Substitutions in a minibinder against a putative 3-methyladenine DNA glycosylase

The starting design was an 81-residue helical minibinder, modelled against a putative 3-methyladenine DNA glycosylase from Pseudomonadota. All structures and outcomes here were predicted by computer, and none was measured in an assay.

Target sequence: MEPDFSRRLSPAVYRGDAFELAQNHLLGAYLCSEIDGELTAGMITELEVYIGSCDKACHAWPNKKTPRTATMFKPGGCAYVFFVYGMYNQFNVVAGPEGTANAVLIRSLEPVSGLETMMRRRKCENPANLTTGPGKLCQALAVTRREHDGIDLGGNTVWISPGKGGYPFVARPRIGIDYAEEYKDKPWRFYIKDNRFVSKK

Starting binder sequence: MTEAEEKAEREYEAMSPEEKRAQWEETKEYAARNVDNIDLDLDQQLRVAKRLRKFAKDSGDEELLRRAEKIEAQVKRKLAQ

In silico complex, binder last:
């Protein structure tokens, strides 16, 4: 059966606890985009949690509101997209109530719909390489900071549809945060167990 | 270049010098620490290192310049292997 991409996660789910959102609602859900008349969708297989109040790896730590991080302080349920290296976008889901700065970075997807479009956009025919990485998945779905930072994830351009839920998952340290002192070893990266569409195990 | 890479390049080149500076001010430390820990191939790593070096030189940040030059040299050595 094809997944139902017409549904959206409940707004209340985004405004609660970031780990509950990540582990129980985002893992196995579908990240979807409809851009230039083309639907692309992937199942979320790997993600990381960042907490602005305490987490030295978080862009907003310690609750620092800057032009870059301002989106993180909006009510949960919007996109926080940032552009790095002058070439890559990275997509985050804002979590928690307004005025808190928590984010869930989406690191990998299993491609589900629009694979021909993804392959064209990335010039890549191997599905295992289309969306396994935060920059790769943004390229595949055509998500950018310029167009999508701050948008509501219940809308029609970029949105998240519920999945089956209940996927067994593995918790591991996050990637690329060796500078984060005691937070570098926190097991705040989650990926679906035994799924091949994970950027790093 | 892929379609996605061309789009990102157009977005970057459309930025004013001031916008490019602000983008790099926000991301320079992440870039300097993570160029080899991210999902970039060696050609992309070289482009990042060259852009970071240009930013460091234009901004007068001597420590960042040394770091960017070290990264560029490391990537060039890997490409030559």
């Amino acid at each position: 059966m094809e997944p139902d991409f017409s549904r959206r996660l409940s707004p209340a789910v985004y405004r609660g606890d970031a780990f509950e959102l990540a582990q129980n609602h985002l893992l196995g859900a579908y990240l979807c985009s409809e851009i230039d008349g083309e639907l692309t969708a992937g199942m979320i297989t790997e993600l990381e949690v960042y907490i602005g109040s305490c987490d030295k790896a978080c862009h907003a730590w310690p609750n620092k509101k800057t032009p870059r991080t301002a989106t993180m302080f909006k009510p949960g349920g919007c996109a926080y997209v940032f552009f790095v290296y002058g070439m890559y976008n990275q997509f985050n889901v804002v979590a928690g109530p307004e005025g808190t700065a928590n984010a869930v970075l989406i690191r990998s997807l299993e491609p589900v719909s629009g694979l021909e479009t993804m392959m064209r956009r990335r010039k890549c025919e191997n599905p295992a390489n289309l969306t396994t990485g935060p920059g790769k998945l943004c390229q595949a779905l055509a998500v950018t900071r310029r167009e999508h930072d701050g948008i509501d994830l219940g809308g029609n351009t970029v949105w998240i549809s519920p999945g089956k839920g209940g996927y067994p998952f593995v918790a591991r340290p996050r990637i690329g945060i060796d500078y984060a002192e005691e937070y570098k070893d926190k097991p705040w990266r989650f990926y679906i167990k035994d799924n091949r569409f994970v950027s790093k195990k | 270049m892929t379609e996605a890479e061309e789009k990102a390049e157009r977005e970057y080149e459309a930025m004013s010098p001031e916008e490019k500076r602000a983008q790099w001010e926000e991301t320079k430390e992440y870039a300097a620490r993570n160029v080899d820990n991210i999902d970039l191939d060696l050609d992309q790593q070289l482009r990042v290192a060259k852009r970071l070096r240009k930013f460091a030189k234009d901004s007068g940040d001597e420590e960042l310049l040394r770091r960017a030059e070290k990264i560029e040299a490391q990537v060039k050595r890997k490409l030559a292997q």

The binder's first three helices surrounded the target's Phe83 to Tyr88, a largely aromatic and nonpolar stretch of strand and loop. Binder Tyr30, Ala31, Ile38, Leu40 and Val48 gathered around target Tyr85, while binder Arg51 hydrogen-bonded to the backbone of target Gly86. Farther out, binder Glu3 and Glu26 formed salt bridges with target Arg120 and Arg145, respectively. This was the initial working design, the best so far, against which candidates were compared.

The first candidate combined Asn34→Val, Arg47→Phe and Arg51→Tyr, and was expected to bind about as well. In a shifted pose, Val34 met target Tyr85 and both new rings lay against target Met87. Nonpolar contact may have offset the lost hydrogen bonds to the backbone of target Gly176 and Gly86.

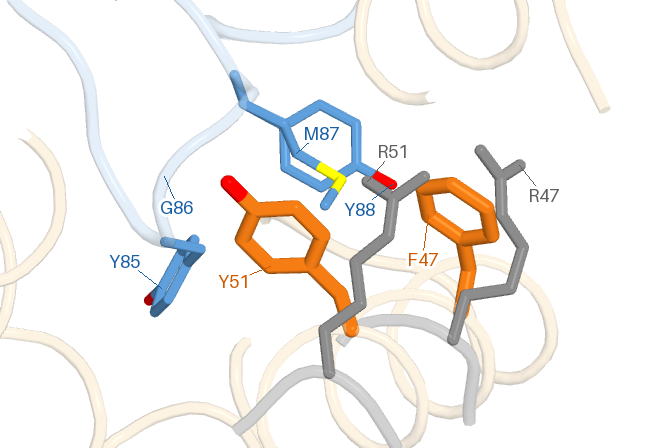
Arg51→Tyr and Arg47→Phe near target Tyr85 to Tyr88, with the old binder overlaid on the new pose, old side chains gray, new ones orange and target residues blue. Dashes in these pictures mark polar contacts in a single prediction; some don't hold up in repeat predictions, and the text doesn't count them.

Glu26→Lys with Ile38→Pro was computed to be unfavorable, and could not be placed reliably. Lysine put a positive charge where glutamate had engaged target Arg68 and Arg145, and proline constrained a loop that had touched target Tyr85. Either could have been responsible.

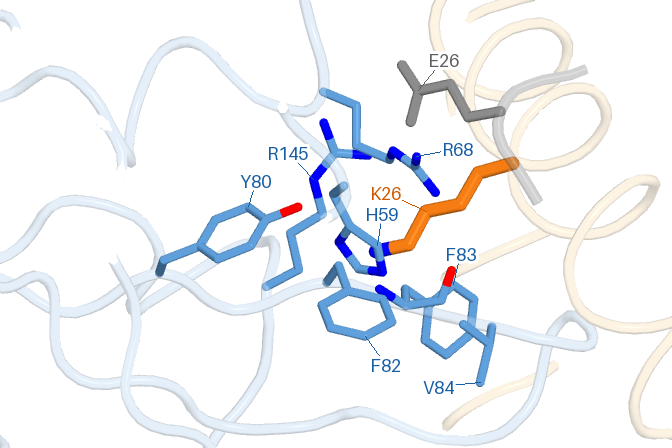
Glu26→Lys, overlaid on the earlier pose, near target Arg68, Phe83 and Arg145.

Glu5→Gln and Lys7→Tyr, in the first helix, left predicted binding essentially unchanged. Both original residues had only grazed the target. Tyr7 reached target Thr144 to no evident benefit, and Gln5 found no lasting partner.

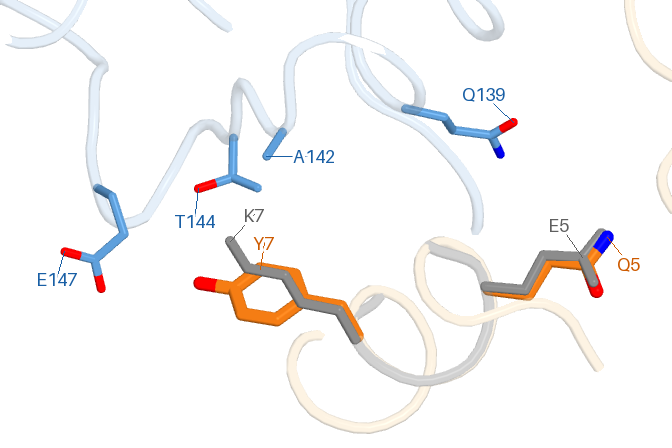
Lys7→Tyr and Glu5→Gln near target Gln139, Ala142 and Thr144.

A candidate carrying Tyr30→Arg, Asn34→Ala and Arg51→Asp was expected to be a much weaker binder. No dependable pose emerged. It gave up a ring lying against target Val84 and Tyr85, along with the side chains that bonded to target Gly176 and Gly86, so the cause could not be narrowed down.

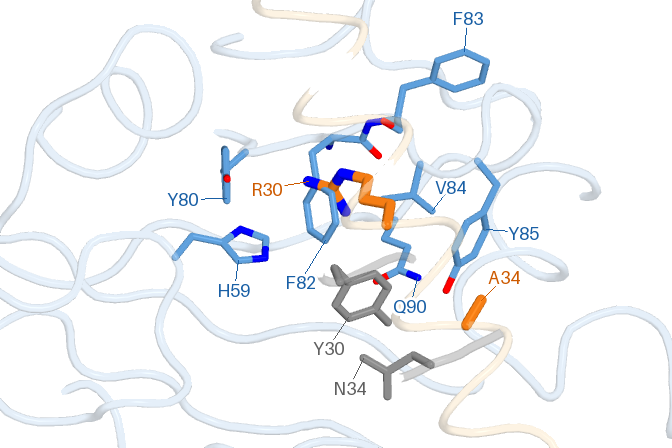
Tyr30→Arg and Asn34→Ala, overlaid on the earlier pose, near target Phe82, Val84 and Tyr85.

Thr27→Pro plus Arg33→Ile was computed to be neutral. These second-helix positions lost their contacts with target Val84 and Tyr179, respectively, and binder Glu3 lost its salt bridge. New contacts with target Gly86 and Tyr88 may have compensated.

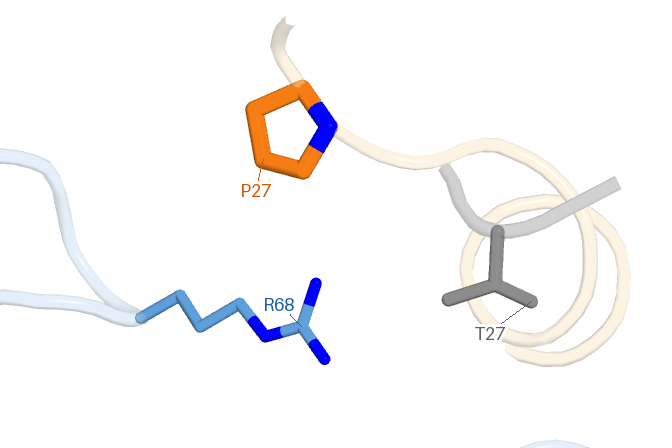
Thr27→Pro near target Arg68, with the old binder overlaid on the new pose.

Together, Thr2→Asp, Arg33→Leu and Gln44→Glu made little predicted difference. The pose moved, and Leu33 kept contact with target Tyr179. The new acids only brushed the target, forming no salt bridges despite nearby target Arg122, Lys123 and Lys136.

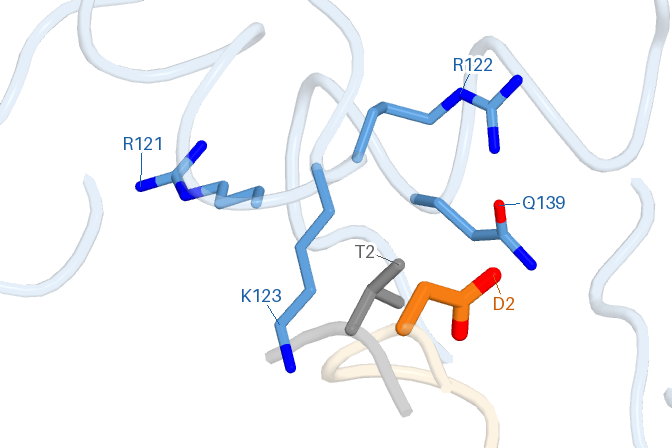
Thr2→Asp near target Arg121, Arg122, Lys123 and Gln139.

Tyr12→Phe, Ala31→Ser and Arg51→Ser gave a candidate expected to be a weaker binder, with an uncertain pose. It removed a hydroxyl near target Phe83 and Gly86, added one beside target Tyr85, and shortened the side chain that had reached the backbone of target Gly86. Their separate effects were unresolved.

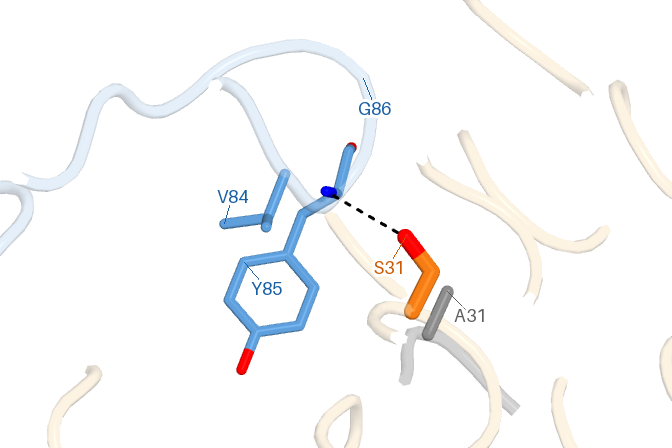
Ala31→Ser near target Val84, Tyr85 and Gly86.

On its own, Thr2→Asp was computed to be unfavorable and yielded no trustworthy pose. Threonine had rested against target Arg122 and Lys123, where an acid might seem suitable. The contacts did not explain the loss, or why the same substitution had been tolerated in combination.

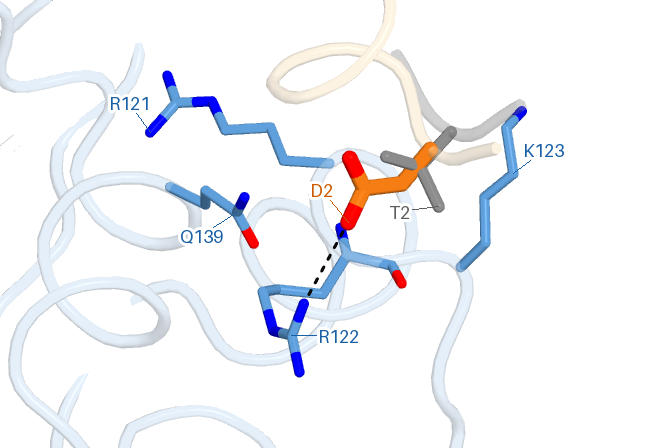
Thr2→Asp beside target Arg122 and Lys123.

With Asn34→His, Ile38→Met and Val48→Ser, the candidate was expected to be a much stronger binder, and it became the working design. In a shifted pose, His34 traded asparagine's contact with target Gly176 for packing and a hydrogen bond with target Tyr179, a pairing suited to a polar ring. Met38 left target Tyr85 and skimmed target Ile175, while Ser48 stayed against target Tyr85. Binder Thr2 also gained a hydrogen bond to target Gln139. No single substitution could be credited.

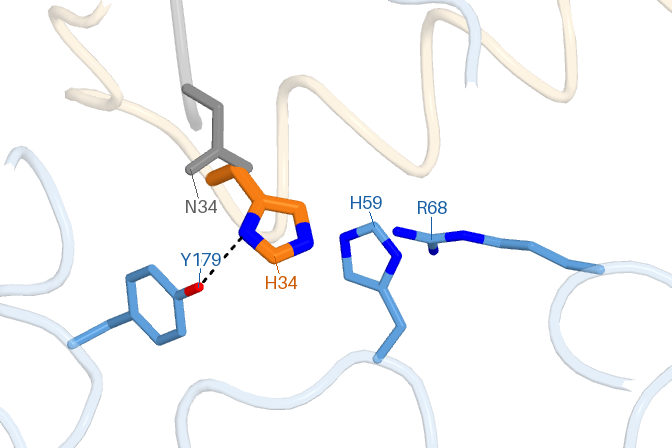
Asn34→His near target His59, Arg68 and Tyr179, with the old binder overlaid on the new pose.

Arg33→Lys with Gln44→Met was computed to be highly favorable, and both were carried forward. Binder Arg33 had by then been sitting close to target Arg68, like charge against like, whereas lysine lay against target Tyr179. Met44 kept glutamine's contact with target Tyr88 and extended it to target Gly135 and Lys136. Binder Met38 also settled against target Tyr85. Reduced repulsion, broader nonpolar contact or both plausibly accounted for the gain.

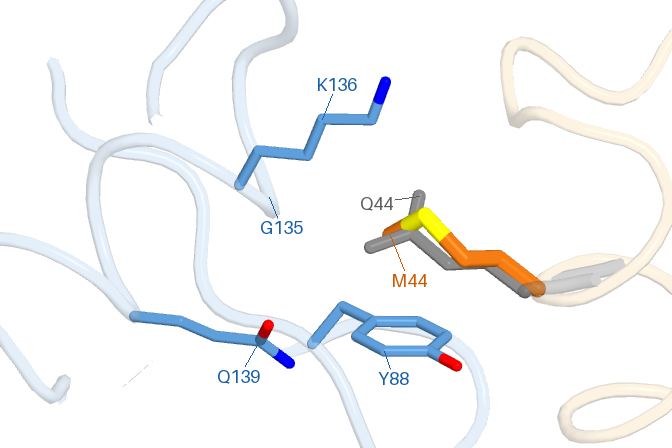
Gln44→Met near target Tyr88, Gly135, Lys136 and Gln139.

Glu29→Asp and Tyr30→Leu produced what was expected to be a far weaker binder. Aspartate, one carbon shorter, lost the salt bridge to target Arg68. In the altered pose, leucine touched target Tyr85 and Tyr179 but no longer target Val84. Even substitutions that preserve charge or hydrophobicity can change a side chain's reach.

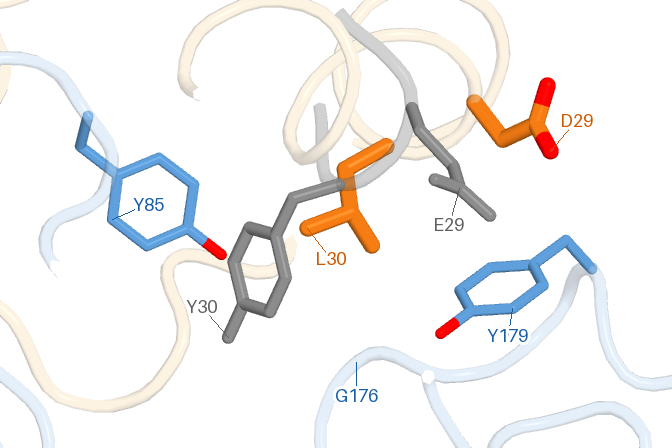
Tyr30→Leu and Glu29→Asp near target Tyr85, Gly176 and Tyr179, with the old binder overlaid on the new pose.

The pairing of Ala4→Tyr and Phe55→Thr was computed to be strongly unfavorable. Tyr4 made extensive new contact, including hydrogen bonds to target Asn89 and the backbone of target Val143. However, Thr55 lost phenylalanine's contact with target Gly86, and binder Thr2 and Glu3 lost their bonds to target Gln139 and Arg120. The bulky tyrosine may have displaced its neighbors, or the missing ring may have mattered more.

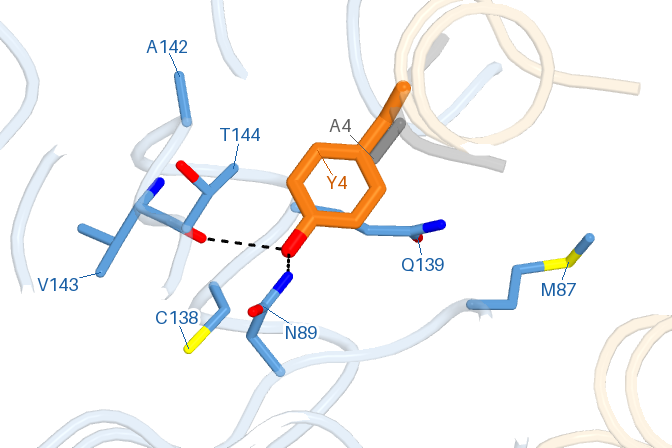
Ala4→Tyr near target Asn89, Gln139, Val143 and Thr144.

The candidate with Glu11→Leu, Glu29→Ala and Lys33→Val was expected to be a much weaker binder. Salt bridges to target Arg146 and Arg68 disappeared, and the short valine scarcely reached target Tyr179. Binder Met38 also slipped off target Tyr85. These nonpolar replacements apparently offered little in return for the lost interactions.

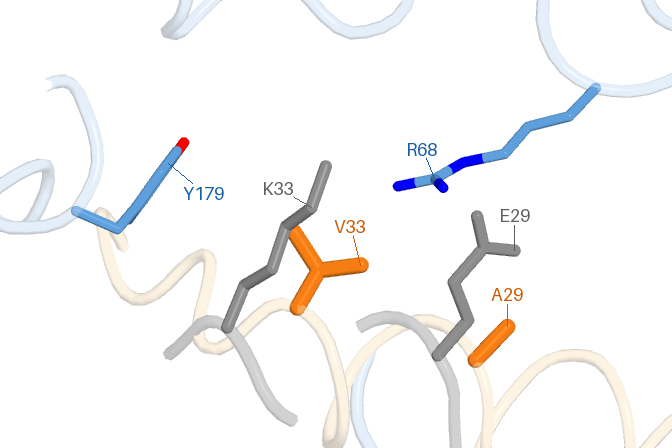
Lys33→Val and Glu29→Ala near target Arg68 and Tyr179.

Arg51→Ser alone was computed to be very unfavorable. Arginine had stretched along target Gly86 and Met87 while bonding to the glycine's backbone. Serine touched target Tyr85 instead, the pose moved, and binder Glu5 and Ala8 came away from target Met87. Since tyrosine had been tolerated here in combination, reach may have mattered more than positive charge.

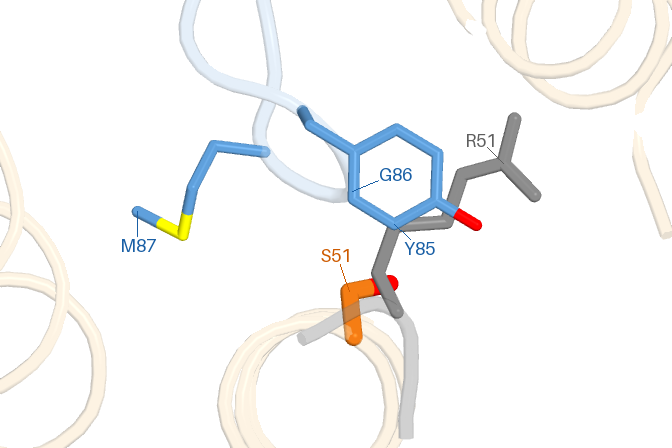
Arg51→Ser near target Tyr85, Gly86 and Met87.

Ser48→Val, which restored the original residue, was expected to make a stronger binder and entered the working design. Serine had touched only target Tyr85, but valine met target Tyr88 as well, consistent with a nonpolar side chain suiting these rings. Binder Ala31 and Val35 gained contact with target Tyr85, and binder Thr27 bonded to the backbone of target Gly86. The earlier triple substitution had therefore probably gained despite its serine.

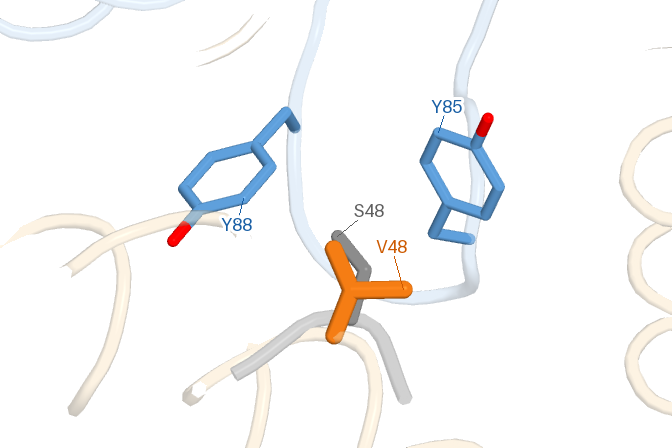
Ser48→Val near target Tyr85 and Tyr88.

Arg51→Asp by itself was computed to be severely unfavorable, leaving the binder's position uncertain. Aspartate is short, like serine, and its charged side chain cannot donate a hydrogen bond to a backbone carbonyl. It presumably could not replace arginine along target Gly86 and Met87.

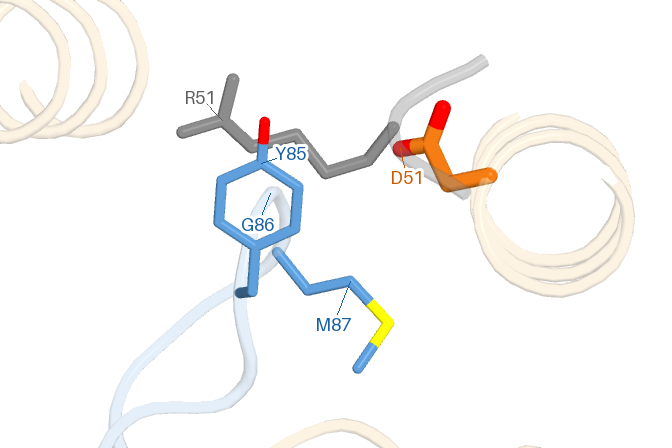
Arg51→Asp near target Tyr85, Gly86 and Met87.

Lys7→Gln was expected to bind much like the working design, which stayed as it was. Lysine had only brushed target Glu147, and glutamine made no persistent contact, again suggesting a peripheral position.

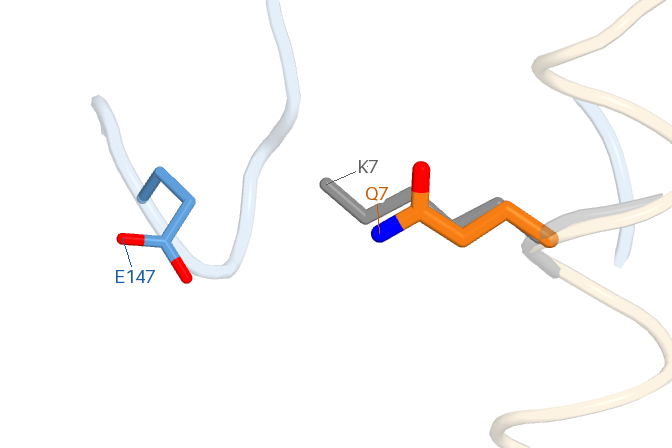
Lys7→Gln near target Glu147.

Glu5→Arg combined with Tyr30→Asn was expected to give a far weaker binder, and no pose could be assigned with certainty. Binder Glu5, once peripheral, had come to lie against target Met87 and hydrogen-bond to target Tyr88. Binder Tyr30 had spanned target Phe82, Val84 and Tyr85, a surface that the small, polar asparagine seemed ill suited to cover. Either substitution could have caused the loss.

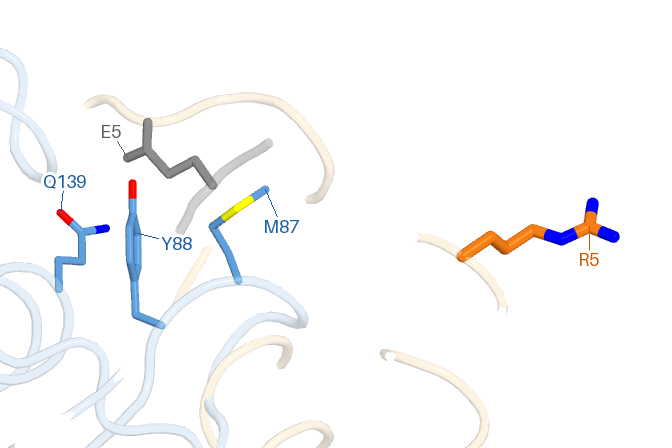
Glu5→Arg, overlaid on the earlier pose, near target Met87, Tyr88 and Gln139.

The best design overall carried Arg33→Lys, Asn34→His, Ile38→Met and Gln44→Met, with valine back at position 48. It was expected to be a much stronger binder than the starting design, and its interface was predicted with confidence.

Final binder sequence: MTEAEEKAEREYEAMSPEEKRAQWEETKEYAAKHVDNMDLDLDMQLRVAKRLRKFAKDSGDEELLRRAEKIEAQVKRKLAQ

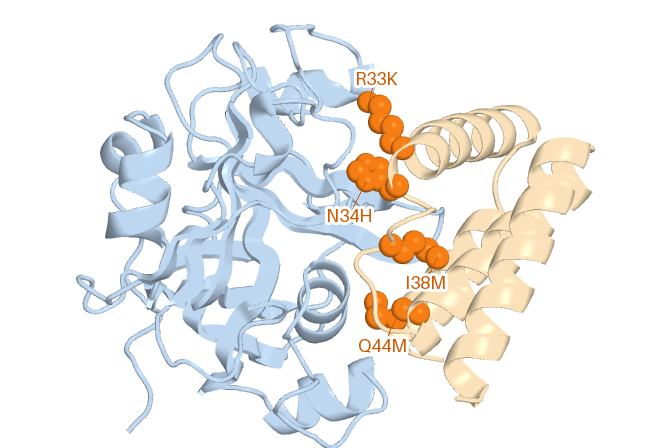
The whole final complex, with the target pale blue, the binder pale orange and side chains that differ from the start as orange spheres.

The predictions favored a binder that enclosed target Tyr85 and Tyr88 with largely nonpolar side chains: Tyr30, Ala31, Val35, Met38, Leu40, Met44 and Val48. They also favored a long side chain at binder position 51, with arginine bonding to the backbone of target Gly86 and Phe55 alongside. Binder Lys33 and His34 suited target Tyr179, although each arrived with other substitutions. Around this core, the favored design matched acids to the target's positive rim: binder Glu3 to target Arg120, Glu26 to Arg145, Glu29 to Arg68, Asp39 to Arg107 and Lys200, and Asp41 to Lys136. Binder position 7 appeared permissive.

The clearest choices to avoid, each computed in isolation, were serine or aspartate at binder position 51, serine at 48 and aspartate at 2. Replacing binder Tyr30, Glu26 or Glu29 also accompanied weaker predicted binding, though only in combinations, so the predictions favored keeping them without establishing how much each contributed.